The target is a bacterial protein containing a polymerase nucleotidyl transferase domain. The binder, an antibody Fv, addresses a site built from helices, strands and loops.

Target sequence: MLTSFTQGEKMKKTLKQNVLAKLHALKPELAARYRVKGMELFGSVSRDEQHGKSDIDLLVEFSENADMFDLVGLGLFLEERLHRKVDVIPKKALRAELQSAVLAEAIVV

Starting Fv: VH: QVQLVQSGAEVKKPGASVKVSCKASGYTGKYYYINWVRQAPGQGLEWMGDIAMTYNIKQYDKKFQGRVTMTRDTSISTAYMELSRLRSDDTAVYYCARELAAAPPPSGMDVWGQGTTVTVSS VL: DIQMTQSPSFLSASVGDRVTITCRASQGISSNLAWYQQKPEKAPKRLIYAASILASGVPSRFSGSGSGTEFTLTISSLQPEDFATYYCQQYYNSLRTFGQGTKLEIK

Predicted structure:
């Protein structure tokens, strides 16, 4: 007569947690196909401040030989996998001061 | 389509302050700077500084450090530039200009306000 | 600070001429350079960004080239409406620097 306790601790995965899990799983493919060296999640999703269909903001470091096709391709690929608009922002495109502010809130993937 | 609309012309006496506003209409992009650039009569463009709108990060050219304050109100998409302790050589047209933070490739100042004439005279 | 030096400071040319304006950076800026056109009593207008990319709505007679420290703006066949002052501007570091300008007069 022992009932196992099934907790609802499959719990509201936050959008942040779901996005991070999917991105972690994709890292090898992103590196191979889109020349991604590293990425950080930032913006409203990283702060759990998203509204409705907030964009996913992703700061990306690319390998030296990456080009515009890698950037555009990465964005489209992630939008397909994440079912949300993804803003891919090359780390080198940000001024140093803004980069520092972004990294202070960012979550390494 | 984005437009930047600035506040009207100002006449000031030496020692006063001026505060110029720059309101963005239309879609501004999520991450952008508002640059402030002035032009004295018959002279070239002089960068004064900028403000990153979302993160409220400010940078000032050292020439204006201590006299300039750049602020913003994101709820109305408006940036402000205040210049204090005005001198006659601060007479100029003051422009605001948008610069997208994340455009690939980086793109410079793509949209400019109409300019605000500030005249400093006794 | 990165200094930007334009040459010439003043240029007079005829309609139909090919015009070249040079901009030199005091250190390498890669392709982080824009060109602006300013007509009298008007705000500047971006012509070229990333050294060589033509901005939307800008006539194809305008072109930009260069990388590193030396850059050019070329107008392939000068038109009467091209009377203006032209500025280069670097955006490589966290500061922004304009060249001193080139005033172009049409004969």
């Amino acid at each position: 007569m022992l009932t196992s306790f099934t907790q609802g601790e499959k719990m509201k995965k936050t959008l942040k947690q779901n996005v991070l899990a999917k991105l972690h799983a994709l890292k090898p493919e992103l590196a191979a196909r889109y020349r991604v060296k590293g990425m950080e999640l930032f913006g409203s999703v990283s702060r759990d401040e998203q509204h409705g269909k907030s964009d996913i903001d992703l700061l990306v470091e690319f390998s030296e030989n990456a080009d515009m096709f890698d950037l555009v391709g990465l964005g489209l690929f992630l939008e397909e996998r994440l079912h949300r608009k993804v803003d891919v922002i090359p780390k080198k495109a940000l001024r140093a001061e803004l980069q520092s502010a972004v990294l202070a809130e960012a979550i390494v993937v | 389509q984005v437009q930047l609309v600035q506040s009207g012309a100002e006449v000031k006496k030496p020692g006063a302050s001026v505060k110029v506003s720059c309101k963005a209409s239309g879609y501004t992009g999520k991450y952008y700077y508002i640059n402030w650039v002035r032009q004295a009569p018959g002279q070239g463009l002089e960068w004064m500084g900028d403000i990153a709108m979302t993160y409220n990060i400010k940078q000032y050219d050292k020439k204006f450090q201590g006299r300039v304050t750049m602020t913003r109100d994101t709820s109305i998409s408006t940036a402000y530039m205040e210049l204090s302790r005005l001198r006659s050589d601060d007479t100029a047209v003051y422009y605001c200009a948008r610069e997208l933070a994340a455009a690939p490739p980086p793109s410079g100042m793509d949209v400019w306000g109409q300019g605000t004439t500030v005249t400093v005279s006794s | 600070d990165i200094q930007m030096t334009q040459s010439p400071s003043f240029l007079s040319a005829s309609v139909g001429d090919r015009v070249t304006i040079t901009c030199r950076a005091s250190q390498g800026i890669s392709s982080n350079l824009a060109w602006y056109q300013q007509k009298p009593e008007k705000a500047p207008k971006r012509l070229i960004y990333a050294a060589s990319i033509l901005a939307s709505g800008v006539p194809s007679r305008f072109s930009g080239s260069g990388s590193g420290t030396e850059f050019t703006l070329t107008i392939s066949s000068l038109q009467p409406e091209d009377f203006a002052t032209y500025y280069c501007q670097q955006y490589y570091n966290s500061l922004r620097t304009f060249g001193q300008g080139t005033k172009l007069e049409i004969k």

The site has hydrophobic residues (including Phe42, Met68, Ile89, Pro90, Leu94, Leu98, Ala101 and Val102), acidic ones (Asp55, Asp57, Asp87, Glu97 and Glu105) and the basic Arg95. Binder residues are marked HC (heavy chain) or LC (light chain), and unmarked residues are the target's. Numbering is sequential along each chain.

Nothing here is measured in a lab: every structure is predicted, and every effect is judged from the model's rating of the interface. Each variant is made from, and compared with, the best design so far, called the reference.

## Variant 1

Q: What do HC Y33L in CDR-H1 and HC P104V in CDR-H3 do together?

A: Predicted binding is improved, and both swaps are kept. HC Tyr33 lies against Arg95 and Leu98, whereas leucine only grazes Arg95 and Glu97. HC Val104 meets Pro90 where the proline met Leu71. Arg95 trades its salt bridge with HC Asp50 for backbone hydrogen bonds with HC Ala101 and LC Tyr91. Neither swap can take sole credit.

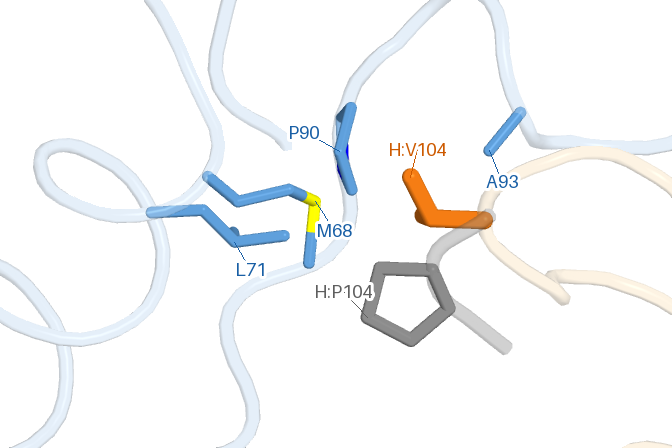
HC P104V, with the old side chain gray, the new one orange, and target Met68, Leu71, Pro90 and Ala93 blue. Here and below, any dashes link polar atoms that lie close in one sampled model; the discussion ignores those that don't recur across predictions.

## Variant 2

Q: How does HC A103P, in CDR-H3, fare?

A: By the model, the variant is far less likely to bind. HC Ala103 only brushes Ala93, yet with proline the Fv cannot be placed reliably. Proline restricts the backbone and may distort the loop.

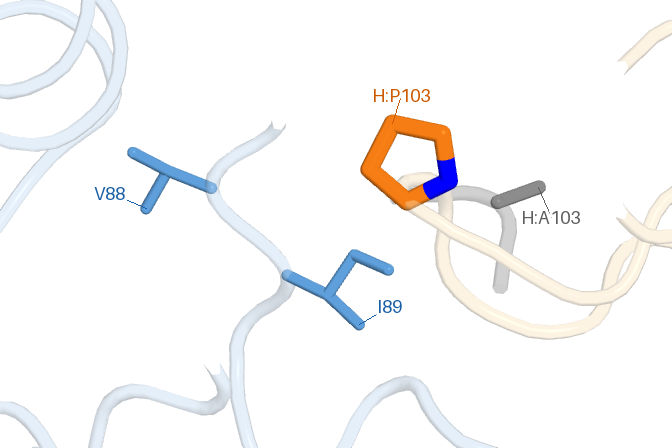
HC A103P laid onto the earlier design's pose, beside target Val88 and Ile89.

## Variant 3

Q: What follows from HC A52W in CDR-H2, HC A101Q in CDR-H3 and LC R96Y in CDR-L3?

A: Predicted binding is greatly reduced, with no dependable binding arrangement. In the reference, HC Ala52 touches Leu98, HC Ala101 bonds backbone to backbone with Arg95, and LC Arg96 forms a salt bridge with Glu97. Crowding at either alanine or loss of that charge could be responsible.

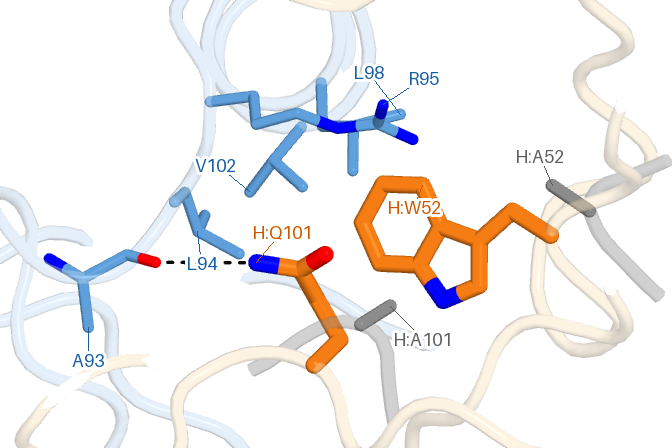
HC A101Q and HC A52W near target Leu94, Arg95, Leu98 and Val102.

## Variant 4

Q: What happens when HC A102F puts an aromatic ring in CDR-H3?

A: Predicted binding is improved, giving a new reference. Alanine contacts Ile89, while phenylalanine also reaches Phe42, Leu94 and Leu98. Filling this hydrophobic patch apparently outweighs losing the backbone hydrogen bonds to Arg95.

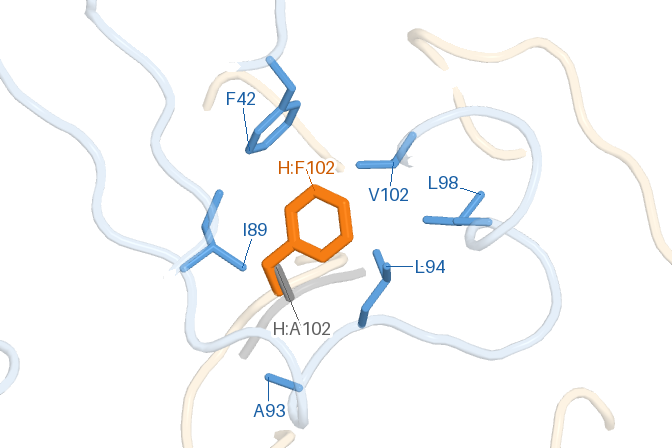
HC A102F among target Phe42, Ile89, Leu94 and Leu98.

## Variant 5

Q: How does HC F102N compare at the same position?

A: Predicted binding is sharply reduced, and the model settles on no convincing complex. A small, polar amide is presumably a poor substitute for a ring among nonpolar side chains.

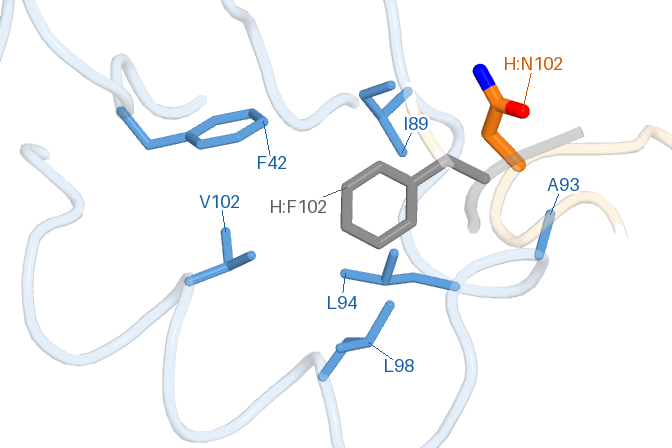
HC F102N with target Phe42, Ile89, Leu94 and Leu98.

## Variant 6

Q: What about HC Y55A in CDR-H2, with HC L100Q and HC F102M in CDR-H3?

A: The model finds binding much less likely and cannot position the Fv with confidence. Alanine removes the HC Tyr55 side chain, which covers Ala101 and Val102 and hydrogen-bonds to Glu105. Methionine stays hydrophobic but lacks the flat face of HC Phe102. HC Leu100 hardly meets Arg95, so the lost rings are the likelier causes, though neither is isolated.

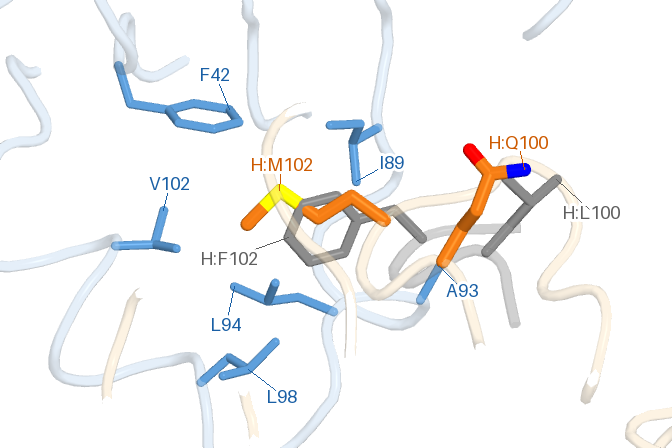
HC F102M and HC L100Q near target Phe42, Ile89, Leu94 and Leu98.

## Variant 7

Q: What is the effect of HC K30H and HC L33Q in CDR-H1, plus HC Q59M in CDR-H2?

A: Predicted binding is reduced. The salt bridge from HC Lys30 to Asp57 gives way to a histidine hydrogen bond with Asp55. HC Gln33 loosens the contact with Arg95, and HC Met59 loses the one with Glu97. Removing a positive charge beside the aspartates plausibly contributes.

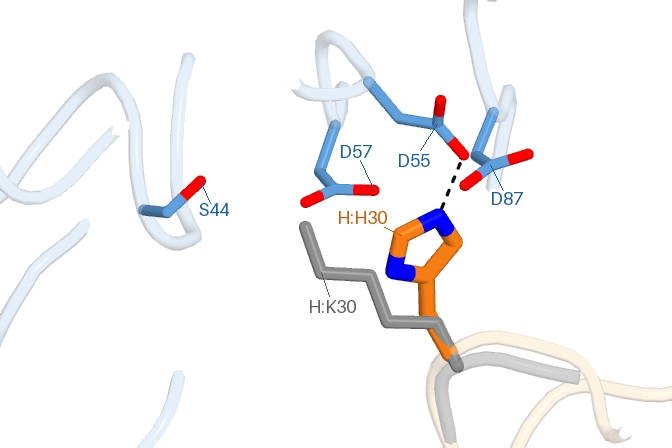
HC K30H beside target Ser44, Asp55, Asp57 and Asp87.

## Variant 8

Q: How does CDR-H3 respond to HC A101W?

A: Predicted binding is greatly reduced, and no reliable complex emerges. HC Ala101 makes only glancing contact with Arg95 and Leu98, but light contact need not mean spare room. Tryptophan is probably too large.

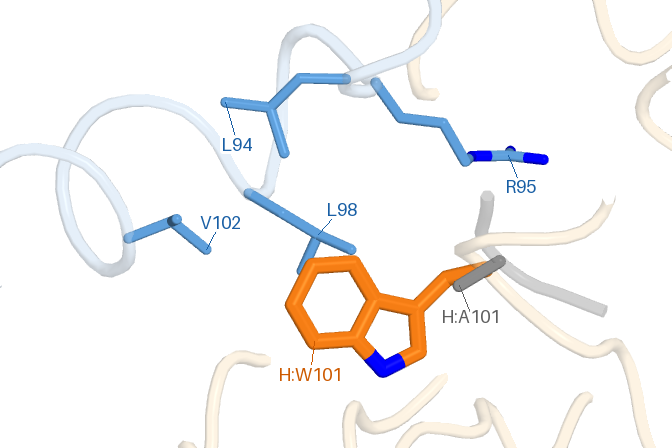
HC A101W near target Leu94, Arg95, Leu98 and Val102.

## Variant 9

Q: What comes of HC I57V, which trims one carbon from CDR-H2?

A: By the model, this variant is more likely to bind, and it becomes the reference. Both side chains rest on Leu98, so the contacts do not explain the gain.

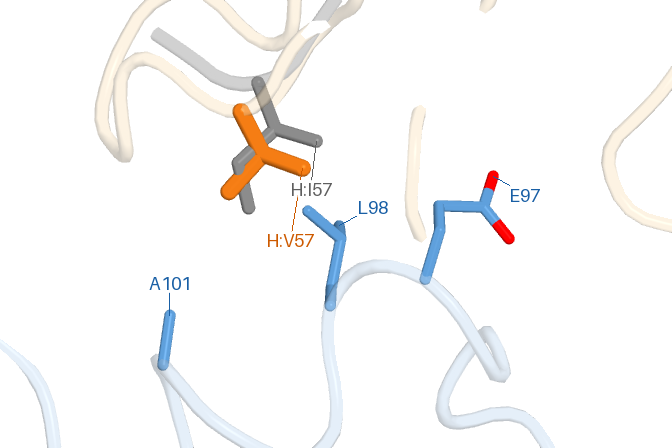
HC I57V beside target Glu97, Leu98 and Ala101.

## Variant 10

Q: What happens when HC L33Y, a return to the starting residue, joins HC Y55W and the CDR-L3 swap LC N93S?

A: Predicted binding is improved, and all three swaps are carried forward. HC Tyr33 keeps the Arg95 contact, adds Glu97 and Leu98, and hydrogen-bonds to Glu97. HC Trp55 retains Ala101, Val102 and the hydrogen bond to Glu105, while its larger ring reaches Phe42 and Leu98. LC Ser93 gains a backbone hydrogen bond with Arg95, where asparagine had no lasting contact.

Elsewhere, HC Lys30 pairs with Asp55, LC Tyr91 bonds to Arg95 and LC Ser94 to Glu97, while HC Glu99 loses its salt bridge with Arg95. This variant alone cannot apportion the credit.

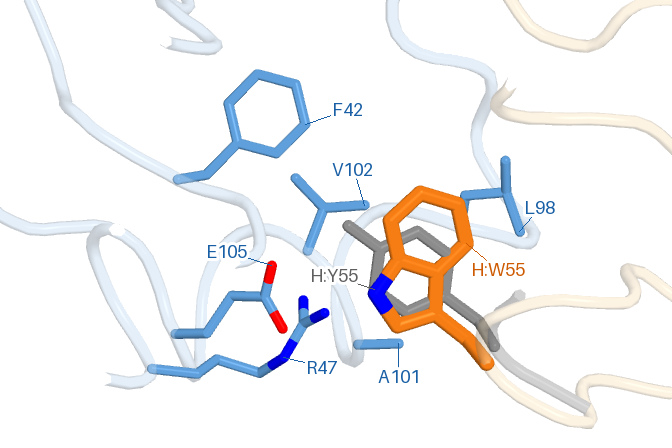
HC Y55W among target Phe42, Leu98, Ala101, Val102 and Glu105.

## Variant 11

Q: How do HC Y31E in CDR-H1 and LC Y91V in CDR-L3 fare?

A: The pair reduces predicted binding. HC Tyr31 leans on Phe42 and hydrogen-bonds to Asp57, whereas glutamate puts a negative charge beside that aspartate, which also loses its salt bridge with HC Lys30. The backbone hydrogen bonds from LC positions 91 and 93 to Arg95 disappear too. Repulsion and lost bonds probably outweigh new contacts such as a salt bridge from HC Asp50 to Arg95.

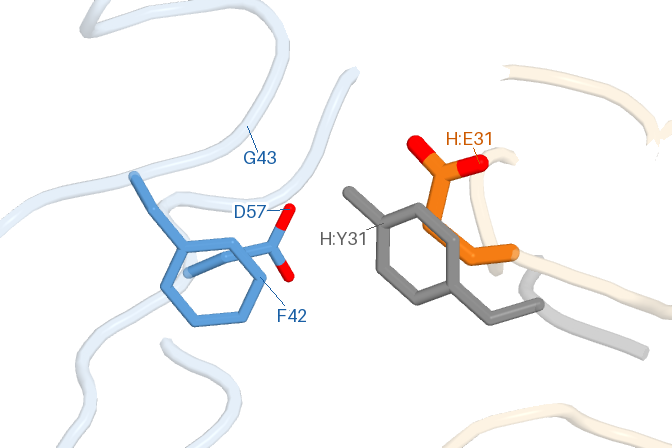
HC Y31E beside target Phe42, Gly43 and Asp57.

## Variant 12

Q: What results from combining HC Y33H and HC W55E?

A: Binding becomes far less likely, by the model. HC His33 still touches Glu97 and Leu98 but loses Arg95 and the hydrogen bond to Glu97. HC Glu55 keeps Leu98 and Ala101 but gives up Phe42, Val102 and Glu105. An acid seems ill suited to a hydrophobic surface bordered by glutamate, although either swap may contribute.

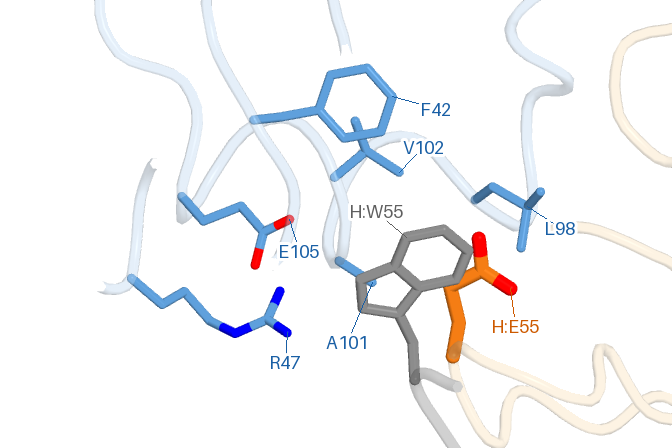
HC W55E with target Phe42, Leu98, Ala101, Val102 and Glu105.

## Variant 13

Q: What do HC K30N, HC Y31H and HC A101L do as a set?

A: Predicted binding is strongly reduced. HC Asn30 offers a hydrogen bond to Asp55 in place of salt bridges to Asp55 and Asp57. HC His31 holds Asp57 but loses Phe42. HC Leu101 now presses on Leu98 while HC Tyr33 and HC Phe102 lose it, suggesting that the added bulk displaces those rings. The three effects cannot be separated.

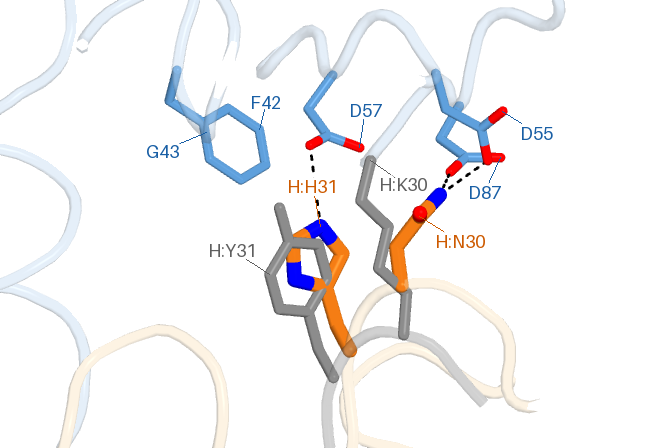
HC Y31H and HC K30N near target Phe42, Asp55, Asp57 and Asp87.

## Variant 14

Q: What does LC S93Q do in CDR-L3?

A: It reduces predicted binding. Glutamine only skims Arg95, and the backbone hydrogen bonds from LC positions 91 and 93 are lost, along with the salt bridge between LC Arg96 and Glu97. The longer side chain may shift how the loop sits.

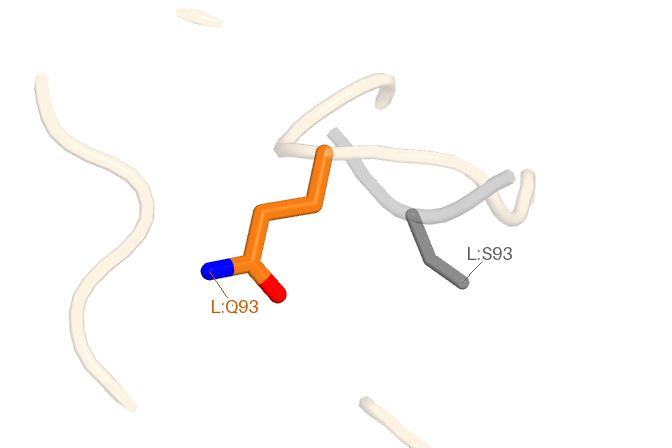
LC S93Q, with no target residue close enough to be drawn.

## Variant 15

Q: And LC S93N, which restores the starting residue?

A: Predicted binding is reduced here too. The same backbone bonds and salt bridge go, as does the hydrogen bond from LC Ser94 to Glu97. This isolates one swap from variant 10 and shows that serine contributes, perhaps because its small size lets the backbone approach Arg95.

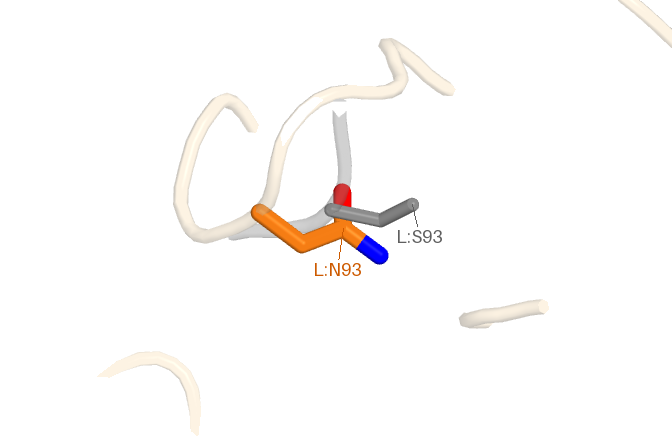
LC S93N, with no target residue near enough to appear.

## Variant 16

Q: What is the effect of HC V104G in CDR-H3?

A: The model rates the variant less likely to bind. Valine nestles against Met68 and Pro90, while glycine makes no consistent contact. Lost hydrophobic packing is the likely cause, possibly alongside a more flexible loop.

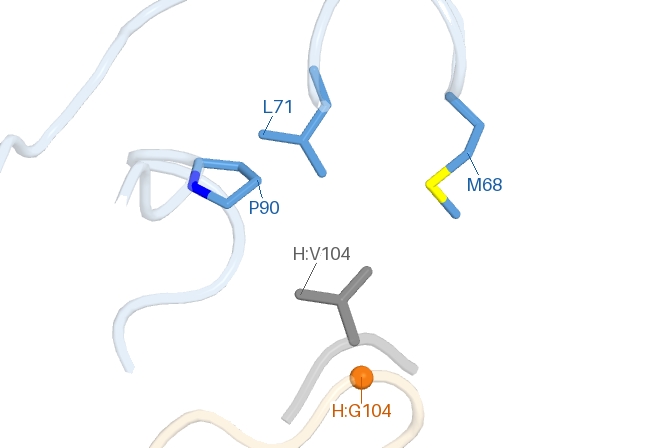
HC V104G beside target Met68, Leu71 and Pro90.

## Variant 17

Q: What happens when HC S107D adds a negative charge to CDR-H3?

A: Predicted binding is essentially unchanged, and the reference stays. Neither side chain engages the target steadily, which probably explains why the charge is tolerated.

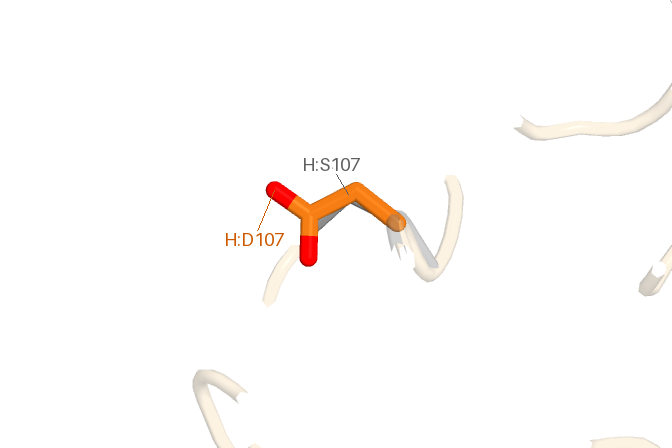
HC S107D, with no target residue within drawing range.

## What the predictions favor

The best design is variant 10, which differs from the start by HC Y55W, HC I57V, HC A102F, HC P104V and LC N93S. Its predicted binding is greatly improved over the start, and its interface is modelled with confidence.

Final Fv: VH: QVQLVQSGAEVKKPGASVKVSCKASGYTGKYYYINWVRQAPGQGLEWMGDIAMTWNVKQYDKKFQGRVTMTRDTSISTAYMELSRLRSDDTAVYYCARELAFAVPPSGMDVWGQGTTVTVSS VL: DIQMTQSPSFLSASVGDRVTITCRASQGISSNLAWYQQKPEKAPKRLIYAASILASGVPSRFSGSGSGTEFTLTISSLQPEDFATYYCQQYYSSLRTFGQGTKLEIK

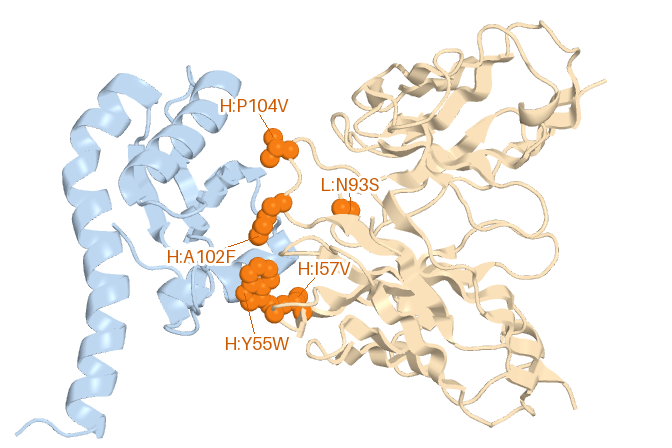
The whole final complex, with the target pale blue, the binder pale orange and side chains that differ from the start as orange spheres.

The predictions favor aromatic rings over the hydrophobic surface around Phe42 and Leu98. The clearest case is HC Phe102. HC Tyr31, HC Tyr33 and HC Trp55 combine ring contacts with hydrogen bonds to bordering acids, though their support comes from combined swaps. Valine suits HC 57 against Leu98 and HC 104 against Met68 and Pro90.

At the charged edges, the favored design pairs HC Lys30 with Asp55 and Asp57, and LC Arg96 with Glu97. Serine at LC 93 appears to help the CDR-L3 backbone bond to Arg95.

The predictions argue against shrinking HC 102, proline at HC 103, glycine at HC 104, bulk at HC 101 and amide side chains at LC 93. Less directly, they disfavor acids at HC 31 or HC 55 and removing the positive charge at HC 30.